Designing a minibinder against a Streptomyces SMI1/KNR4 family protein

Target, an SMI1/KNR4 family protein from Streptomyces: MSHPVVGRIRQVLPPPPSGGDAIDWERVYRSTGWKFPTDYKEFVEIYGGGEVNEYLSVRTPPVEGSPFGTILEGVDPALPPDCHAELAPSLTASEELRLLPLGATGTGDVVFWLIAEVEENWKVVTFRRQSPYGEKRWSIFDGGMADFLWSLLNGSIEPFSQNFSDGAPHTYLSWRDWE

Starting binder: HISARMRSLMRQLRALIEMLEEAEAALEELDANSDPDDEEYREKRKHLIEKIEDLIEMIEEVLEEMQ

Co-folded model of the target and the binder:
């Protein structure tokens, strides 16, 4: 057990019996220049591309046959004008607003990383596509992908709909079990 | 046989339709309780219309994927 938060996730989100995705992370770095955090790499190797609770998708590097192998297609997304305005007060002096989408909800919300020079320091940013008038759509979570997912599954945060509410066992649907 | 992909799409569709119904109800309530010359009313109304149009687009995308 390498990453402690991924270990906590495994306690409440059973890994798919079909297994995760085998990614050559060194080759991804050499061919694209992208390094990914340890928590994400371990999550992908255990769970693979798929959906949490049939709602929150998780992207991976390209995997033959996987519709979730799209993480590299999201580089340098066009950001709406409110992104900077809403996030700037929460950025530290050293942080730049550079986002990489890592997943999305079935109701159009997006989970991003806030990119930093050291990948282990990437924070999560969320975009809520359908917000009430006057409420923010963009938020920073002070933690990585595994901390964010644990907080959702444990009910500590609810940036989206109640698809992560208590009472129902959580599921992970691998792309290998899609049909 | 109903695939897991189809179940996910049906769940998405149900959630989006509920959101659309809520937005349409909010627009009706806003229109019923507002002065048409109030600038804040016009801004809220524009925002709600944009939300409704966006929800309709997302619903259409889900329906296309279900076919």
């Amino acid at each position: 057990m390498s990453h402690p938060v991924v270990g906590r996730i495994r306690q409440v989100l059973p890994p798919p019996p079909s297994g995760g995705d085998a990614i050559d992370w060194e080759r991804v770095y050499r061919s694209t220049g992208w390094k990914f955090p340890t928590d994400y790499k371990e999550f992908v190797e255990i769970y693979g591309g798929g959906e949490v609770n049939e709602y929150l998708s998780v992207r991976t590097p390209p995997v033959e046959g996987s519709p979730f192998g799209t993480i590299l297609e999201g580089v340098d997304p066009a950001l709406p004008p409110d992104c900077h305005a809403e996030l700037a007060p929460s950025l530290t002096a050293s942080e730049e607003l550079r986002l990489l989408p890592l997943g999305a909800t079935g109701t159009g919300d997006v989970v991003f990383w806030l990119i930093a020079e050291v990948e282990e320091n990437w924070k999560v940013v969320t975009f809520r596509r359908q917000s009430p008038y006057g409420e923010k759509r963009w938020s920073i979570f002070d933690g990585g992908m595994a901390d964010f997912l644990w907080s959702l599954l444990n009910g500590s945060i609810e940036p989206f709909s109640q698809n992560f509410s208590d009472g129902a066992p959580h599921t992970y649907l691998s792309w290998r079990d899609w049909e | 046989h109903i695939s897991a992909r189809m179940r996910s799409l049906m769940r998405q569709l149900r959630a989006l339709i509920e959101m659309l119904e809520e937005a349409e109800a909010a627009l009706e309530e806003l229109d019923a309780n507002s002065d048409p010359d109030d600038e804040e009313y016009r801004e809220k109304r524009k925002h709600l219309i944009e939300k409704i149009e966006d929800l309709i687009e997302m619903i259409e995308e889900v329906l296309e994927e279900m076919q």

All structures and outcomes here come from a predictive model rather than measurement, and real binding may differ.

1. The first candidate is A4I+D54E. Binder A4, in helix 1, rests on target L173, while D54, in helix 2, forms a salt bridge with target R129 and a hydrogen bond with Q130. Predicted binding is reduced, so the starting design remains the incumbent. I4 adds contact with target D177, the longer glutamate pairs with R137 instead of R129, and binder E43 loses its hydrogen bond to target Y133. Either swap could be responsible.

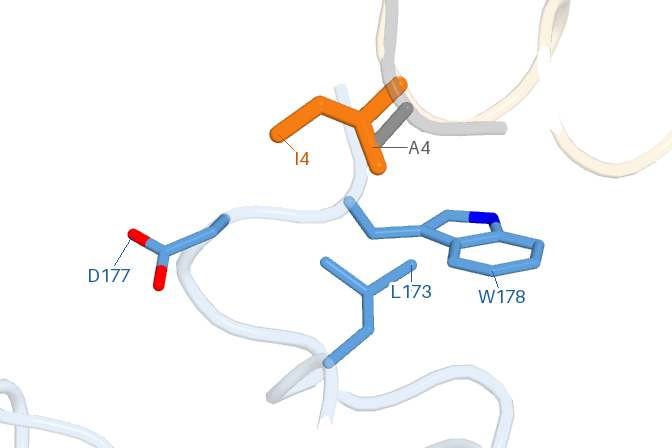
A4I beside target L173, D177 and W178, with the old side chain gray, the new one orange and target residues blue. In every panel, a dashed line is a polar contact in that particular model; the text goes by what most predictions agree on, which may be fewer bonds.

2. K44Q+D54W+M58Y alters three helix 2 residues: K44 lies against target Y133, D54 engages R129 and Q130, and M58 leans on R129. Predicted binding is essentially unchanged, and the incumbent stays. Q44 still meets Y133, W54 spreads over target T107, G108 and R129, and Y58 only grazes the target. The tryptophan's broad contact may offset the lost salt bridge.

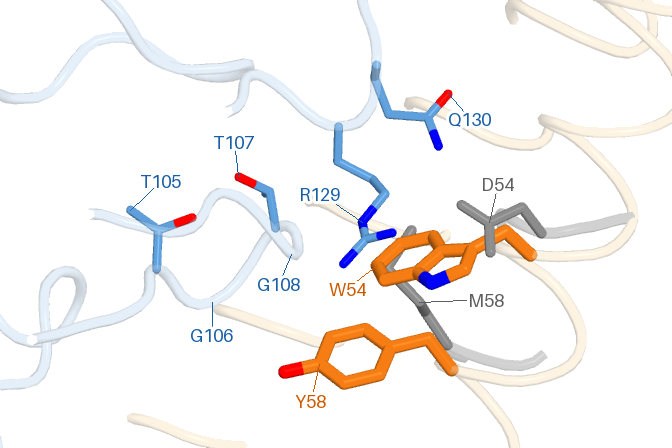
D54W and M58Y with target T105 through G108, R129 and Q130.

3. M19S+L55A shortens two binder side chains that touch target Q130, with M19 also covering T107. Predicted affinity hardly moves, and neither swap is kept. Both small residues make only glancing contact, suggesting that the original packing contributes little in this design.

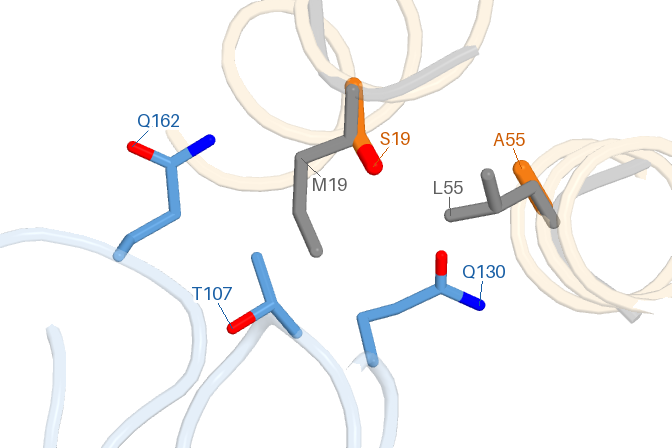
M19S and L55A near target T107, Q130 and Q162.

4. In R11K+A15L, both in helix 1, the old arginine lies against target E54 and the alanine scarcely reaches T107. Predicted binding is improved, and this candidate becomes the incumbent. K11 keeps the E54 contact and donates a hydrogen bond to the backbone of target N53, while L15 settles onto Y55 and T107. Binder Q12 also gains a hydrogen bond to the target's G106 backbone. Leucine plausibly fills space that alanine left empty, though the two swaps share the credit.

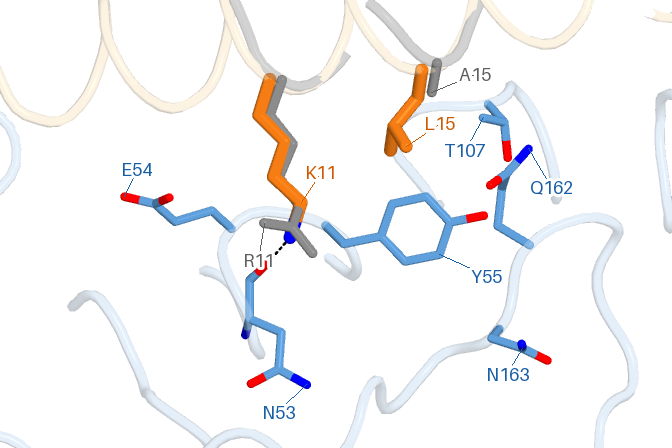
R11K and A15L among target N53, E54, Y55, T107, Q162 and N163.

5. L15S+M58L replaces the binder leucine on target Y55 and T107 and the methionine now touching R129 and Q130. The model rates this candidate less likely to bind, and it is dropped. S15 leaves Y55 and only brushes T107, L58 retains just R129, and binder Q12 loses its new hydrogen bond. The result fits a need for nonpolar bulk at 15, although M58L may contribute.

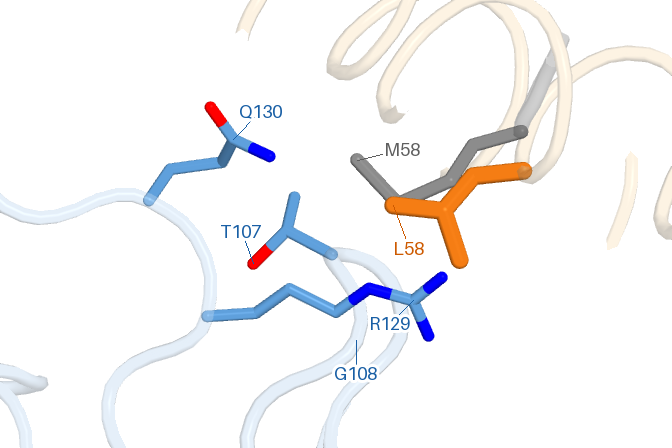
M58L beside target T107, G108, R129 and Q130.

6. Next comes R7N+K11E+L55F. In the incumbent, R7 skims target E54, K11 contacts E54 and the N53 backbone, and L55 sits against Q130. Predicted binding is much weaker, so the swaps are discarded. The binder shifts on the target, and N7 and E11 hardly reach E54, though F55 still meets Q130. Charge is a likely cause: two positive residues vanish beside an acidic one, and glutamate cannot donate lysine's hydrogen bond.

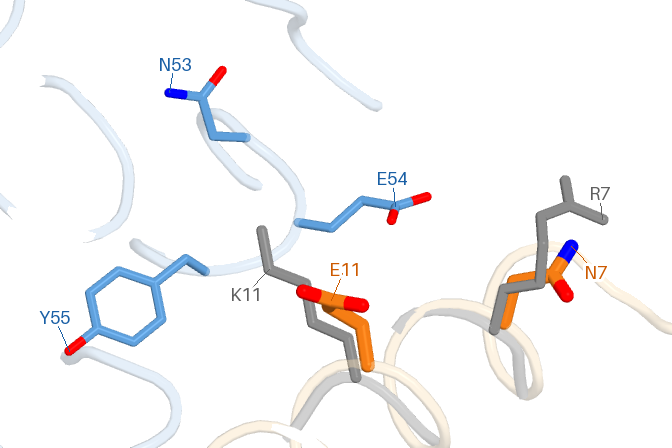
K11E and R7N near target N53, E54 and Y55.

7. R5M+D54M removes two binder charges. R5 lies on target W178, with a hydrogen bond between their backbones, and D54 pairs with R129 and bonds to Q130. Predicted affinity is far lower, and the incumbent stands. The methionines still touch W178 and R129, but all three polar links disappear, as does binder H47's contact with target P132. Since candidate 2 tolerated losing the salt bridge, suspicion falls partly on R5M, though methionine may also compensate less well than tryptophan at 54.

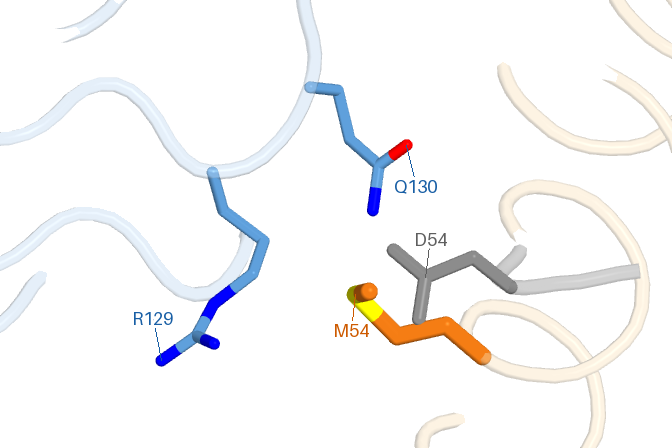
D54M next to target R129 and Q130.

8. Q12L+E40D changes a binder glutamine that hydrogen-bonds to the target's G106 backbone and a glutamate at the fringe of Y133. Predicted binding is weaker, and the candidate is set aside. D40 stays peripheral, while L12 touches G106 without the bond. A bulky nonpolar group may suit this exposed backbone poorly, and a new salt bridge from binder K11 to target E54 does not rescue it.

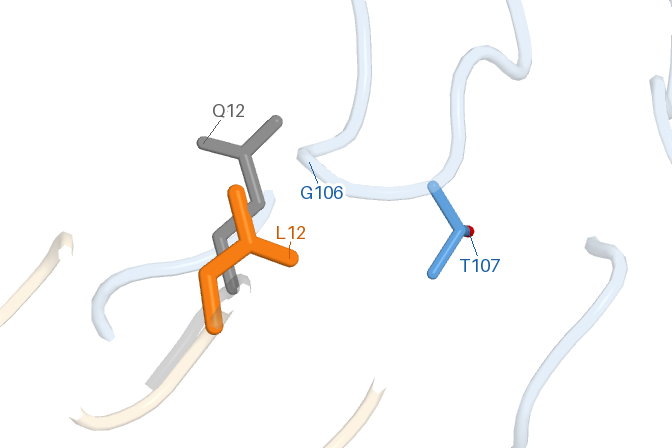
Q12L against target G106 and T107.

9. With R7H+L55I, the binder residues replaced are the arginine grazing target E54 and the leucine on Q130. The model sees no real change in binding, so the incumbent holds. H7 packs against E54 and hydrogen-bonds to it, and I55 preserves the Q130 contact. An extra hydrogen bond need not bring a gain, perhaps because water serves these groups equally well.

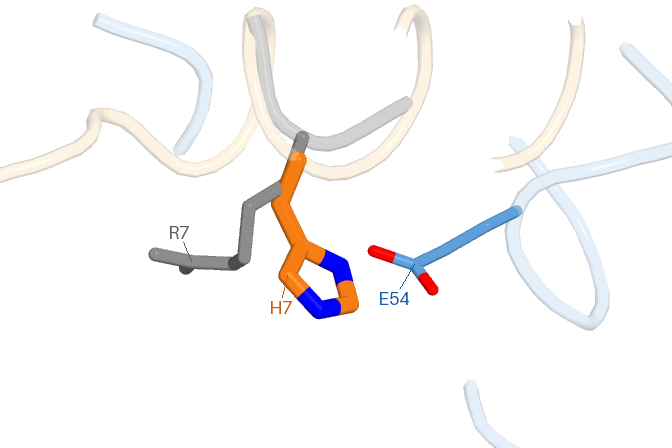
R7H beside target E54.

10. E43Q+K51P falls in helix 2, where E43 hydrogen-bonds to target Y133 and K51 runs alongside Q130. Predicted affinity is lower, and both swaps are abandoned. Q43 and P51 keep touching the same partners, but the bond to Y133 is gone. Proline lacks the amide hydrogen a helix needs, so it may also strain the binder.

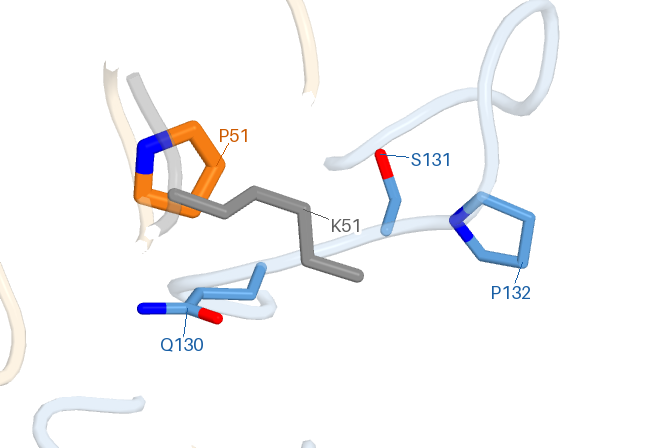
K51P near target Q130, S131 and P132.

11. The next candidate is M19Q+H47R. Binder M19 now spans target T107, Q130 and Q162, while H47 lies on P132 and Y133 and bonds to the S131 backbone. By the model it is less likely to bind, leaving the incumbent in place. Q19 gives up Q162, R47 holds only Y133, and binder E43 loses its hydrogen bond. A flexible, charged chain probably covers the proline and tyrosine less well than a ring does.

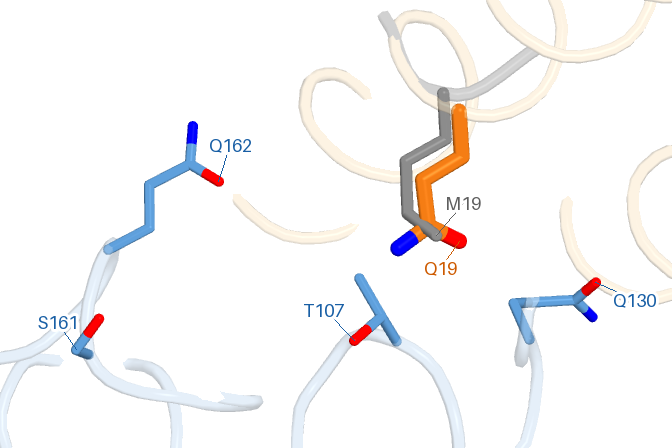
M19Q among target T107, Q130, S161 and Q162.

12. R7P+M19F again replaces the binder arginine near target E54 and the methionine on T107, Q130 and Q162. Predicted binding is reduced, and neither swap survives. F19 adds target S161, but the binder's N-terminal end loosens: S3 leaves target E179, A4 leaves L173, and R5 loses its backbone bond to W178. Distortion of helix 1 by the nearby proline would explain those losses.

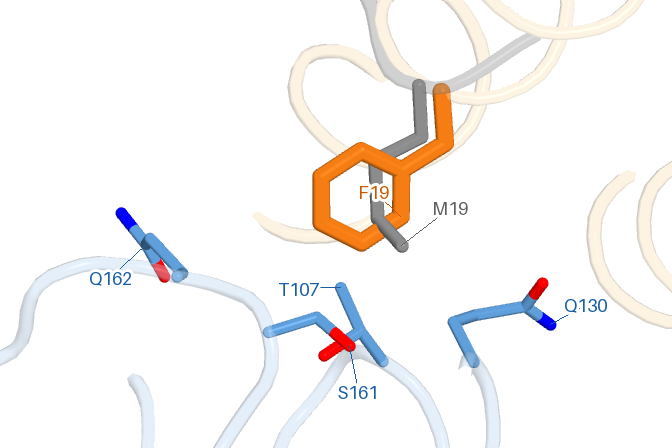
M19F with target T107, Q130, S161 and Q162.

13. Q12S+H47F+M58Q involves both helices. Q12 bonds to the target's G106 backbone, H47 engages S131, P132 and Y133, and M58 rests on R129 and Q130. Predicted binding is stronger, making this the new incumbent. Q58 hydrogen-bonds to Q130 and the T107 backbone, which methionine is poorly equipped to do. F47 gives up the S131 bond but offers P132 and Y133 a nonpolar face. S12 touches G106 without bonding, so that bond appears dispensable, and binder S8 gains a bond to the target's E54 backbone. No swap can be credited alone.

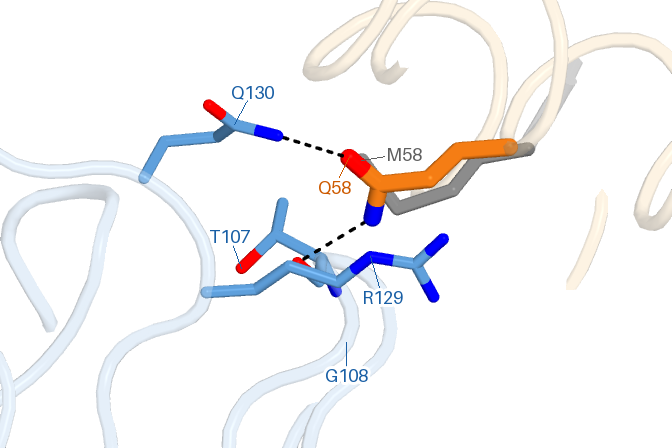
M58Q beside target T107, G108, R129 and Q130.

14. R5I+K11R+F47L replaces the binder arginine on target W178, the lysine at N53 and E54, and the phenylalanine on P132 and Y133. The model predicts much weaker binding, and the incumbent is retained. R11 reaches Y55 but loses the N53 bond, L47 misses P132, and the binder's E43–Y133 and Q58–T107 hydrogen bonds break. I5 keeps both of arginine's links to W178, so the contacts reveal no cost at that position. Several losses probably add up.

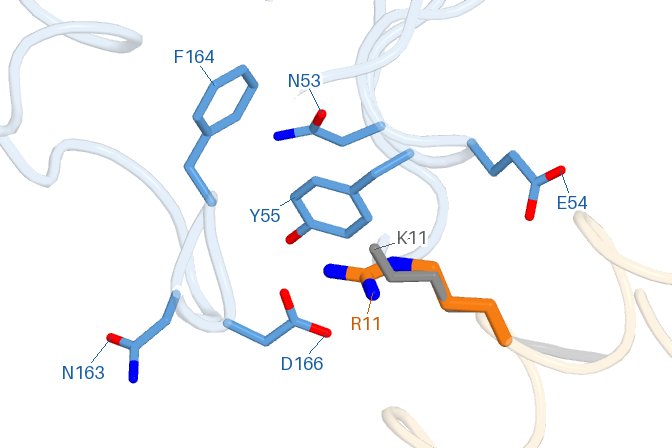
K11R among target N53, E54, Y55, N163, F164 and D166.

15. In A4L+F47I, the binder's alanine is tucked against target L173 and W178, with a backbone bond to the latter, and its phenylalanine covers P132 and Y133. Predicted affinity is lower, so the swaps are rejected. L4 touches L173 and D177 but leaves W178, I47 reaches only Y133, and binder S8, E43 and K51 each lose a hydrogen bond. As in earlier candidates, the likely problems are too much bulk at 4 and no ring at 47.

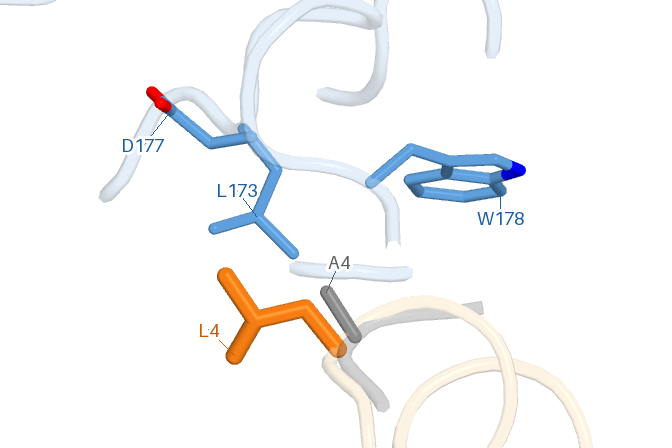
A4L beside target L173, D177 and W178.

The best design is candidate 13, which carries R11K+Q12S+A15L+H47F+M58Q. Its predicted binding is much stronger than the starting design's, and the model is confident in its interface.

Final binder: HISARMRSLMKSLRLLIEMLEEAEAALEELDANSDPDDEEYREKRKFLIEKIEDLIEQIEEVLEEMQ

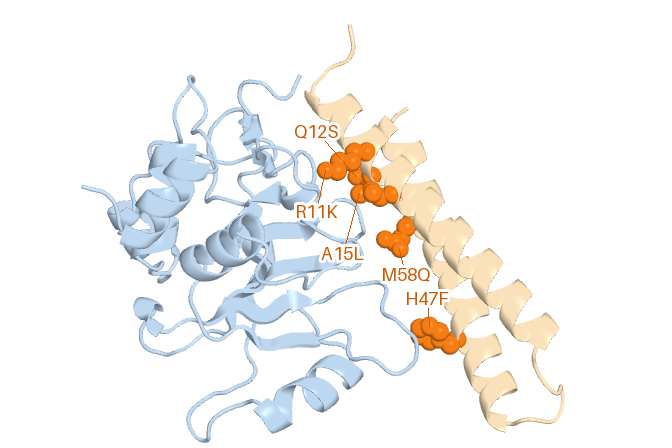
The final complex, with the target pale blue, the binder pale orange and side chains that differ from the start as orange spheres.

What this target wants must be inferred from swaps made in combination. Along binder helix 1, the predictions favor a small alanine at 4 and arginine at 5, close against target L173 and W178, with S8 bonding to target E51 and the E54 backbone. They favor lysine at 11 for the target's N53 backbone and acidic E54, a small polar residue at 12 beside G106, and leucine at 15 over Y55 and T107.

Along helix 2, they favor an aromatic ring at 47 covering target P132 and Y133, supported by binder E43, and glutamine at 58 to bond with target Q130 and the T107 backbone. Aspartate at 54 suits target R129, although tryptophan is tolerated in one combination. Binder positions 7, 19 and 55 allow some latitude, accepting histidine, serine, and alanine or isoleucine, respectively.

The predictions argue against prolines within the helices, larger residues at 4, nonpolar replacements at 5, an acid at 11, leucine at 12, and any side chain at 47 that leaves target P132 uncovered.